# Editing a minibinder against a DUF2383 domain-containing protein

The target is a DUF2383 domain-containing protein from the Bacteroidota/Chlorobiota group.

Target sequence: METNKTIDALNNLVEINNDRVEGYETALKETDAADLKTLFKNLIGTSQNNLNALSEEVLRLGGEPTASTRITGKFFRAWMDVKAALTGNDRHQILASCEFGEDKALEAYEEALKDSSKFSPEQVTMIREQQTRLRADHDRVRSLRDAAA

Starting binder sequence: DPTMSEYYLGAHERAKKKEKELEEKLKKAKGPMDKFEIEIELRISRRLKDNFLIQYKIKYKEEQQ

Predicted complex (target, then binder):
Amino acid sequence: METNKTIDALNNLVEINNDRVEGYETALKETDAADLKTLFKNLIGTSQNNLNALSEEVLRLGGEPTASTRITGKFFRAWMDVKAALTGNDRHQILASCEFGEDKALEAYEEALKDSSKFSPEQVTMIREQQTRLRADHDRVRSLRDAAA
Amino acid sequence: DPTMSEYYLGAHERAKKKEKELEEKLKKAKGPMDKFEIEIELRISRRLKDNFLIQYKIKYKEEQQ
Repeated sequence: METNKTIDALNNLVEINNDRVEGYETALKETDAADLKTLFKNLIGTSQNNLNALSEEVLRLGGEPTASTRITGKFFRAWMDVKAALTGNDRHQILASCEFGEDKALEAYEEALKDSSKFSPEQVTMIREQQTRLRADHDRVRSLRDAAA
Repeated sequence: DPTMSEYYLGAHERAKKKEKELEEKLKKAKGPMDKFEIEIELRISRRLKDNFLIQYKIKYKEEQQ
């Protein structure tokens, strides 16, 4: 009952990191810009680390880390916008679309932390540390976008 | 009480089974959107399968120390 709510809340964050990895792996393949490749690899790495910690916790609780996606979920449309911007080779638009997706990831972490009663203190600490790393990633994307204006 | 390596090994085996199920589902898919959805889930399941094996090996080695 409460454990199931915890597993579901953690799996919402798993989904977000799965979407980030999927999106940035696609973007990595579709750009020739060396600095964007480095950026995308770093962003993927953040989510891979997040996924390791989240998945371990879900397993420890007796749940199953989600492999499912929702094609009509909030991140699907963001990644369609990134793909479109990559086709146009528009650096500012690529980064703006990435920043929009980063905003959605941060919103999901903030929403999870607003109802922290679903989590142990250790789980809250883990989620806050992940949020801090994601905020740093978001700020880097925004800075690069602004420099490309 | 399973060890963490035992949790990861079980998760790895379940992800392998899920991968096979998705591969069969992809063969039967009828439209481009259905294929697109299955392909995404398949990539995620493969990533999980590979990562769970890596984590199993790490935890197993730690548990022997």

Every structure described here, like every gain, loss or neutral result, is computed rather than measured.

## The two helices and the target's acidic patches

What happens when the starting design, the initial baseline, takes E41F and R47I in helix 2?

The pair is predicted to be very harmful. In the baseline, binder E41 only grazes target A67, while binder R47 rests against target V21 and forms salt bridges with E22 and E25. The candidate cannot be placed reliably on the target. Isoleucine's inability to pair with those glutamates is a plausible cause, though the bulky phenylalanine may contribute.

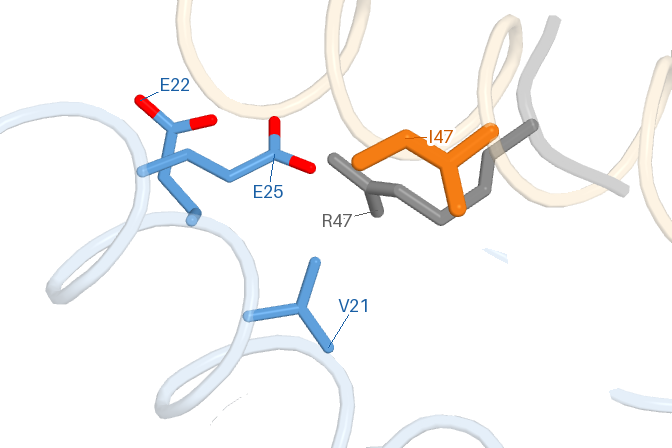
The R47I edit, with the old side chain in gray, the new one in orange and target V21, E22 and E25 in blue. Here and below, any dashes link polar atoms that lie close in one sampled model; the discussion ignores those that don't recur across predictions.

How do E41D and R47K fare at the same positions?

They are predicted to be harmful. Binder D41 only brushes target A67 and S68. Binder K47 keeps the salt bridges to target E22 and E25 but loses the packing against V21. Both edits preserve charge, which suggests that side-chain shape or reach also matters.

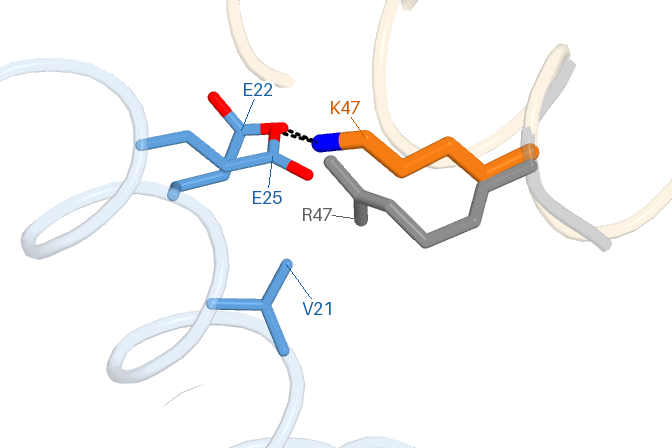
The R47K edit beside target V21, E22 and E25.

What is the effect of Y8H with A11F in helix 1?

This combination is predicted to be severely harmful. Baseline Y8 hydrogen-bonds to target E56 and lies against E56 and L59, and the binder's small A11 also meets L59. No trustworthy arrangement emerges for the candidate. Histidine may fall short of tyrosine's reach, or phenylalanine may crowd a space suited to alanine.

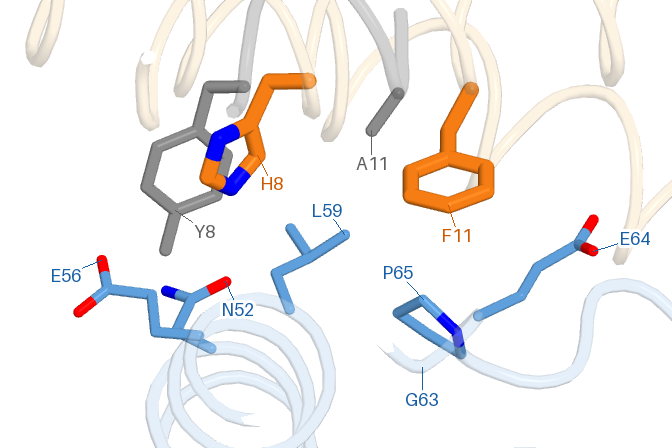
The Y8H and A11F edits among target residues including E56, L59, E64 and P65.

## Helix 2 along target A67, E22 and N52

Does S45N, in helix 2, make a difference?

It is predicted to be helpful, and the candidate becomes the baseline. Serine and asparagine, both small and polar, each make only glancing contact with target A67. Elsewhere, binder E37 stops packing against target I71. These contacts do not explain the gain.

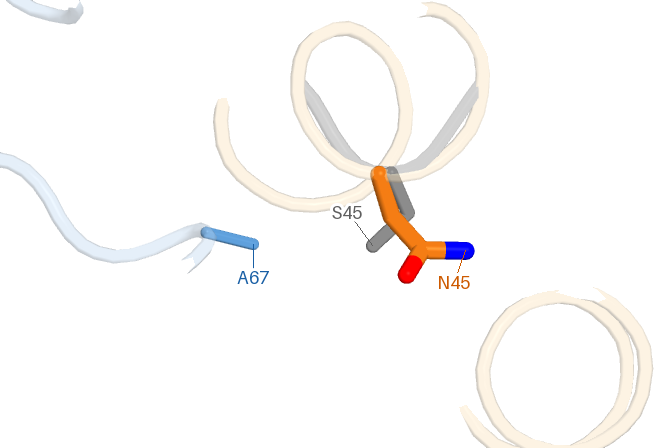
The S45N edit next to target A67.

What follows from R43K and L48V, both in helix 2?

The edits are predicted to be harmful and are dropped. Binder K43 retains arginine's salt bridge to target E22 and packs against it, but also sits near the like charge of target K29. Binder V48 meets target A67, as leucine does. Binder M4 and I40 lose their packing against target R60 and E22, respectively. Charge repulsion or valine's smaller surface could be responsible.

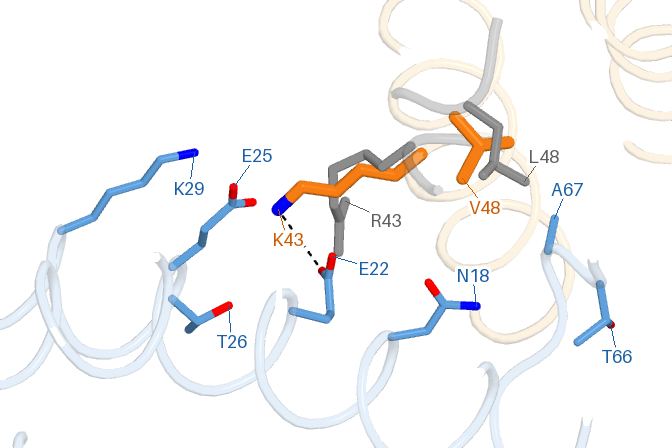
The R43K and L48V edits with nearby target residues, including E22, K29 and A67.

How does the baseline respond to Q55L, farther along helix 2?

The edit is predicted to be strongly harmful. Either side chain only skims target N52, but polar links elsewhere disappear: the hydrogen bonds from binder Y8 to target E56 and from binder N51 to target N52, and the salt bridge from binder K59 to target E56. A hydrophobic residue here appears to unsettle a polar neighborhood.

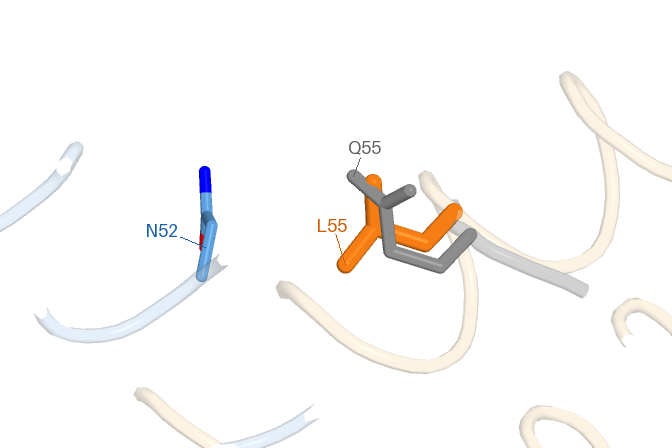
The Q55L edit near target N52.

## Helix 1, the loop and the patch around target I71

What does Y7R do in helix 1?

It is predicted to be helpful and joins S45N in the baseline. The tyrosine lies against target L59 and R60, whereas the arginine keeps the R60 contact and hydrogen-bonds to the backbone of L59. Arginine is a flexible hydrogen-bond donor, but the gain need not come from that bond: removing a rigid aromatic ring may itself ease the fit.

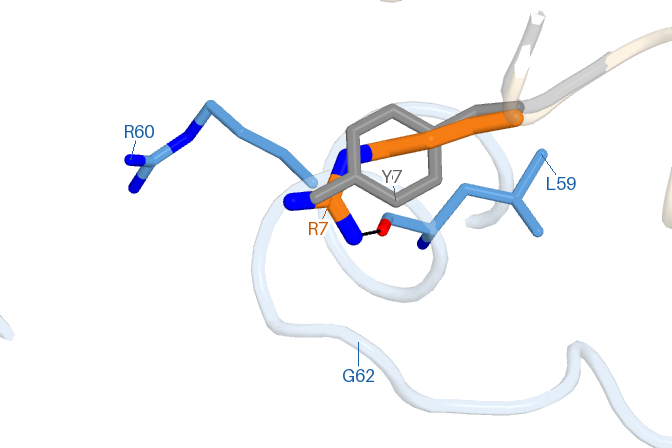
The Y7R edit beside target L59, R60 and G62.

Does G31S, in the loop between the helices, change anything?

It is predicted to be harmless, with no gain, so the baseline keeps glycine. Neither residue has a lasting contact with the target, and the loop seems to tolerate a small side chain.

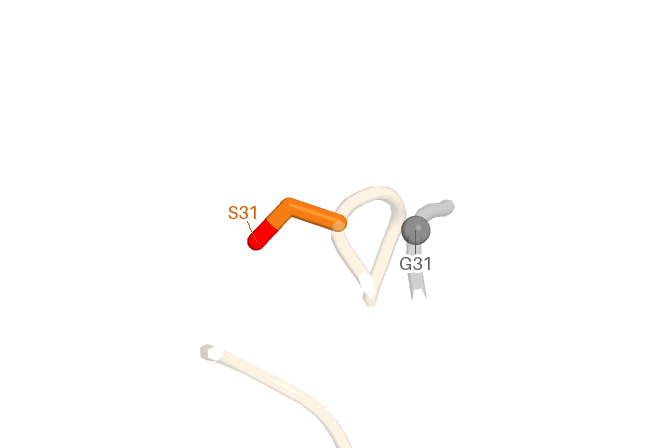
The G31S edit, with no target residue near enough to draw.

What comes of combining I40R and Q55K in helix 2?

Together they are predicted to be helpful, and both enter the baseline. Binder R40 preserves isoleucine's packing against target E22, T69 and I71 and adds a hydrogen bond to T69. Binder Q55 grazes target E56, and K55 grazes both N52 and E56. Each edit brings positive charge near a target glutamate, which may help, but this candidate cannot separate their effects.

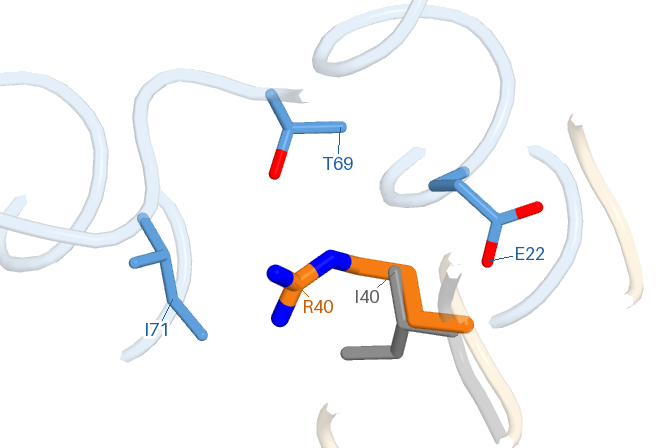
The I40R edit with target E22, T69 and I71.

What if helix 1 takes R7Y along with H12F?

The result is predicted to be very harmful. The restored tyrosine packs against target L59 but lacks arginine's backbone hydrogen bond and R60 contact, and binder M4 also loses its packing against target R60. Binder position 12 has no consistent target contact as either residue. This fits tyrosine being unfavorable at position 7, although H12F may add an indirect cost.

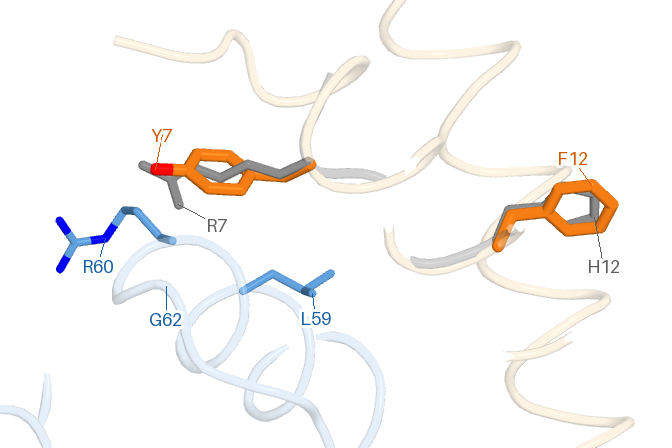
The R7Y and H12F edits, shown with target L59, R60 and G62.

How does E37D, early in helix 2, compare with the baseline?

It is predicted to be harmless and is not carried forward. Binder E37 only brushes target I71, and the shorter aspartate keeps the charge but has no persistent contact. That faint touch probably contributes little.

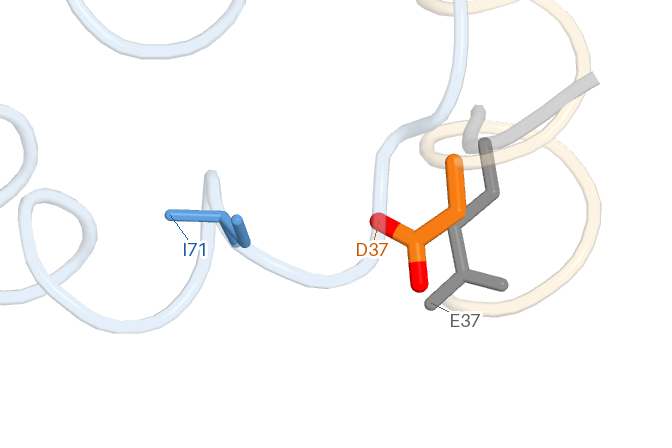
The E37D edit near target I71.

What is the outcome of R7L in helix 1?

This edit is predicted to be harmless, and arginine stays in the baseline. Leucine gives up the hydrogen bond to the backbone of target L59 and only skims L59 and R60. The bond therefore looks dispensable, and the earlier gain from Y7R may owe more to removing tyrosine.

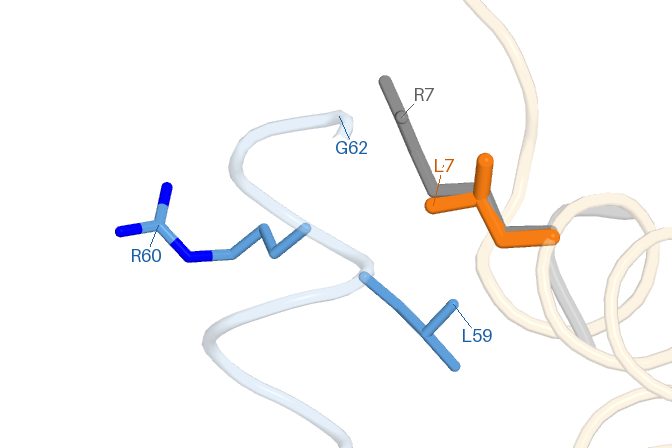
The R7L edit beside target L59, R60 and G62.

## Around target E22 and the E64–I71 loop

How does a candidate with F36Y and R47L in helix 2 fare?

The pair is predicted to be harmful. Binder Y36 packs against target F76, whereas F36 has no regular contact in this baseline. Binder L47 loses arginine's salt bridge to target E22 and merely grazes E25. Binder R40 gains a salt bridge to target E22, and binder R7 gains packing against target L59. The likeliest reading is that these additions cannot replace R47, though F36Y may share the blame.

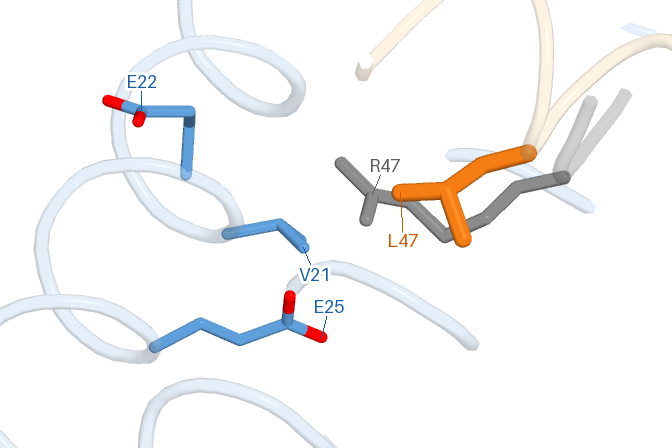
The R47L edit facing target V21, E22 and E25.

What about R14V in helix 1 together with L48M in helix 2?

The combination is predicted to be harmless, leaving the baseline unchanged. Binder R14 packs against target E64 and forms a salt bridge with it, while valine hardly reaches it. The flexible methionine extends leucine's contact with target A67 to P65 and T66, and binder R7 gains packing against target L59. A loss and a gain may cancel, or both may be minor.

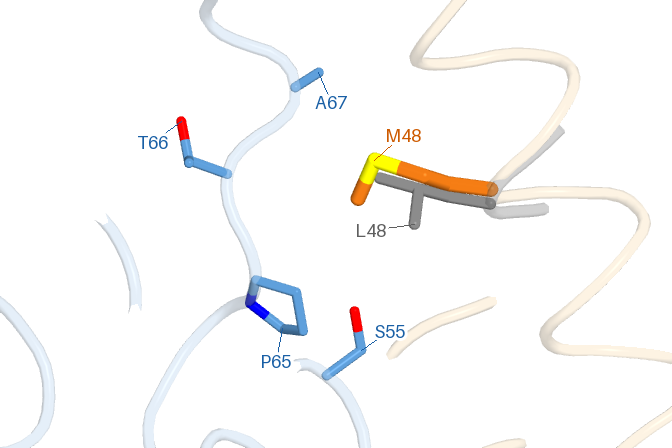
The L48M edit among target S55, P65, T66 and A67.

Does P32F, at the start of helix 2, matter?

It is predicted to be harmless and is not kept. Neither proline nor phenylalanine stays in contact with the target, so the aromatic ring apparently adds nothing to the interface.

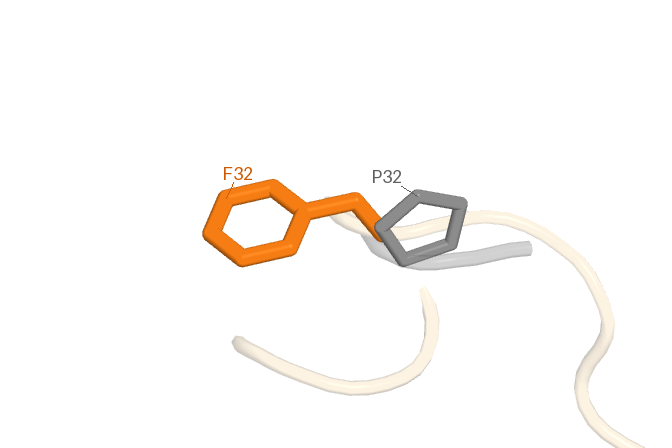
The P32F edit, with no target residue close enough to show.

What happens with R40I and Q64N, toward opposite ends of helix 2?

They are predicted to be harmless, and the baseline stands. Isoleucine still meets target E22 and I71 but loses the packing and hydrogen bond with T69. Binder position 64 makes no sustained contact either way. Since I40R can be undone here at little cost, Q55K becomes the likelier source of their joint gain.

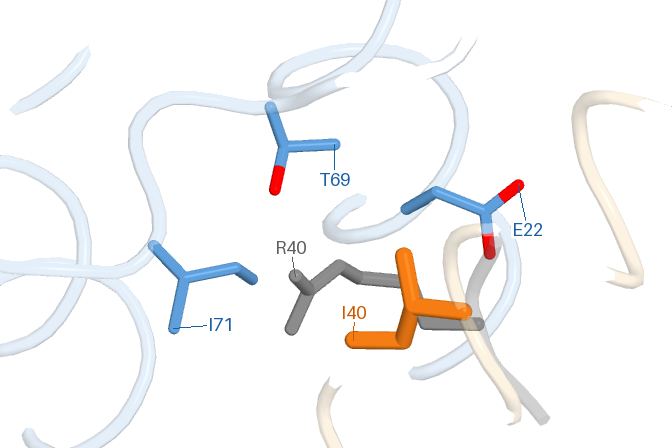
The R40I edit with target E22, T69 and I71.

What results from R14K in helix 1 plus R47Y in helix 2?

These edits are predicted to be highly harmful. Binder K14 only brushes target E64, losing the salt bridge, and binder Y47 lies against target Q48 instead of pairing with E22. Helix 1 also loses the packing of R7 against target R60, the hydrogen bond from Y8 to target E56 and the packing of A11 against target L59.

New contacts from binder R7 to target L59 and from binder R40 to target E22 do not compensate. Because the candidate carrying R14V tolerates losing the E64 salt bridge, suspicion falls mainly on R47Y, although it is not tested alone.

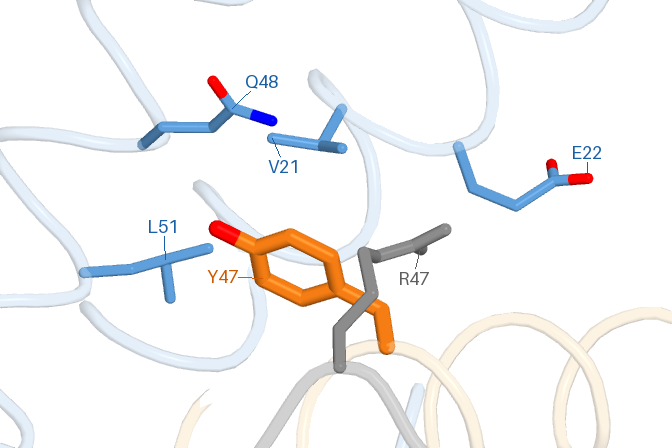
The R47Y edit among target V21, E22, Q48 and L51.

How does R40T, in helix 2, do on its own?

It is predicted to be harmless and is not adopted. The short threonine keeps the packing against target E22 but gives up T69 and I71, including the hydrogen bond to T69. Those contacts appear to be optional.

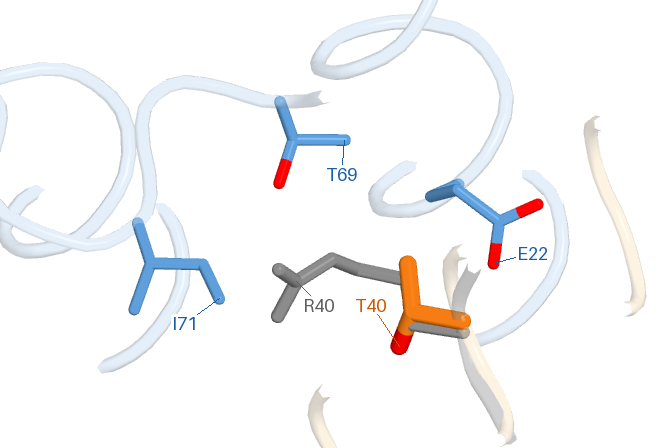
The R40T edit beside target E22, T69 and I71.

## The whole interface

The best design carries Y7R, I40R, S45N and Q55K. Together these edits are predicted to be very helpful relative to the start, and the interface is modelled with confidence.

Final binder sequence: DPTMSERYLGAHERAKKKEKELEEKLKKAKGPMDKFEIERELRINRRLKDNFLIKYKIKYKEEQQ

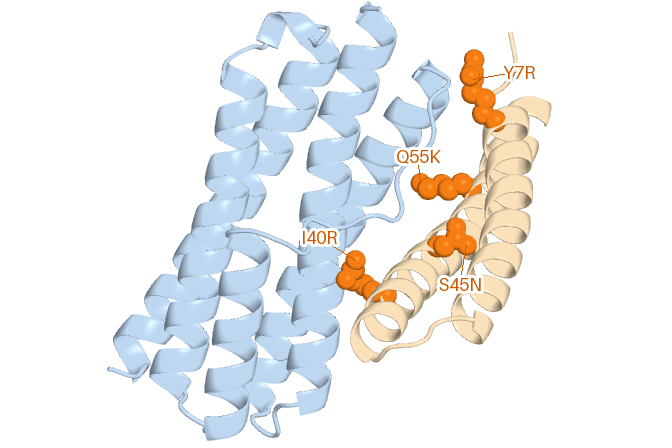
The final complex, with the target in pale blue, the binder in pale orange and the side chains that differ from the start as orange spheres.

The predictions favor a binder that offers positive side chains to the target's glutamates. Binder R43 and R47 pair with target E22, and binder K59 pairs with target E56. Arginine looks preferable at 43 and especially at 47, where every candidate with a replacement fares worse, although each also carries another edit. At binder position 55, the predictions favor a polar residue, probably lysine, and strongly disfavor leucine.

On helix 1, they favor keeping the hydrogen-bonding Y8 and the small A11 against the target's E56 and L59 patch, with arginine or leucine rather than tyrosine at position 7. On helix 2, hydrophobic I44, L48 and F52 cover the target's surface around P65 and A67, though I44 and F52 are never varied. Asparagine is preferred to serine at binder position 45, for reasons the contacts do not reveal.

Binder positions 31, 32, 37, 40 and 64 tolerate the replacements tried, as do 14 and 48 when R14V accompanies L48M. The predictions weigh most clearly against candidates that put hydrophobic or aromatic side chains at 47, disturb the Y8 and A11 pair, or break the polar network around target E56.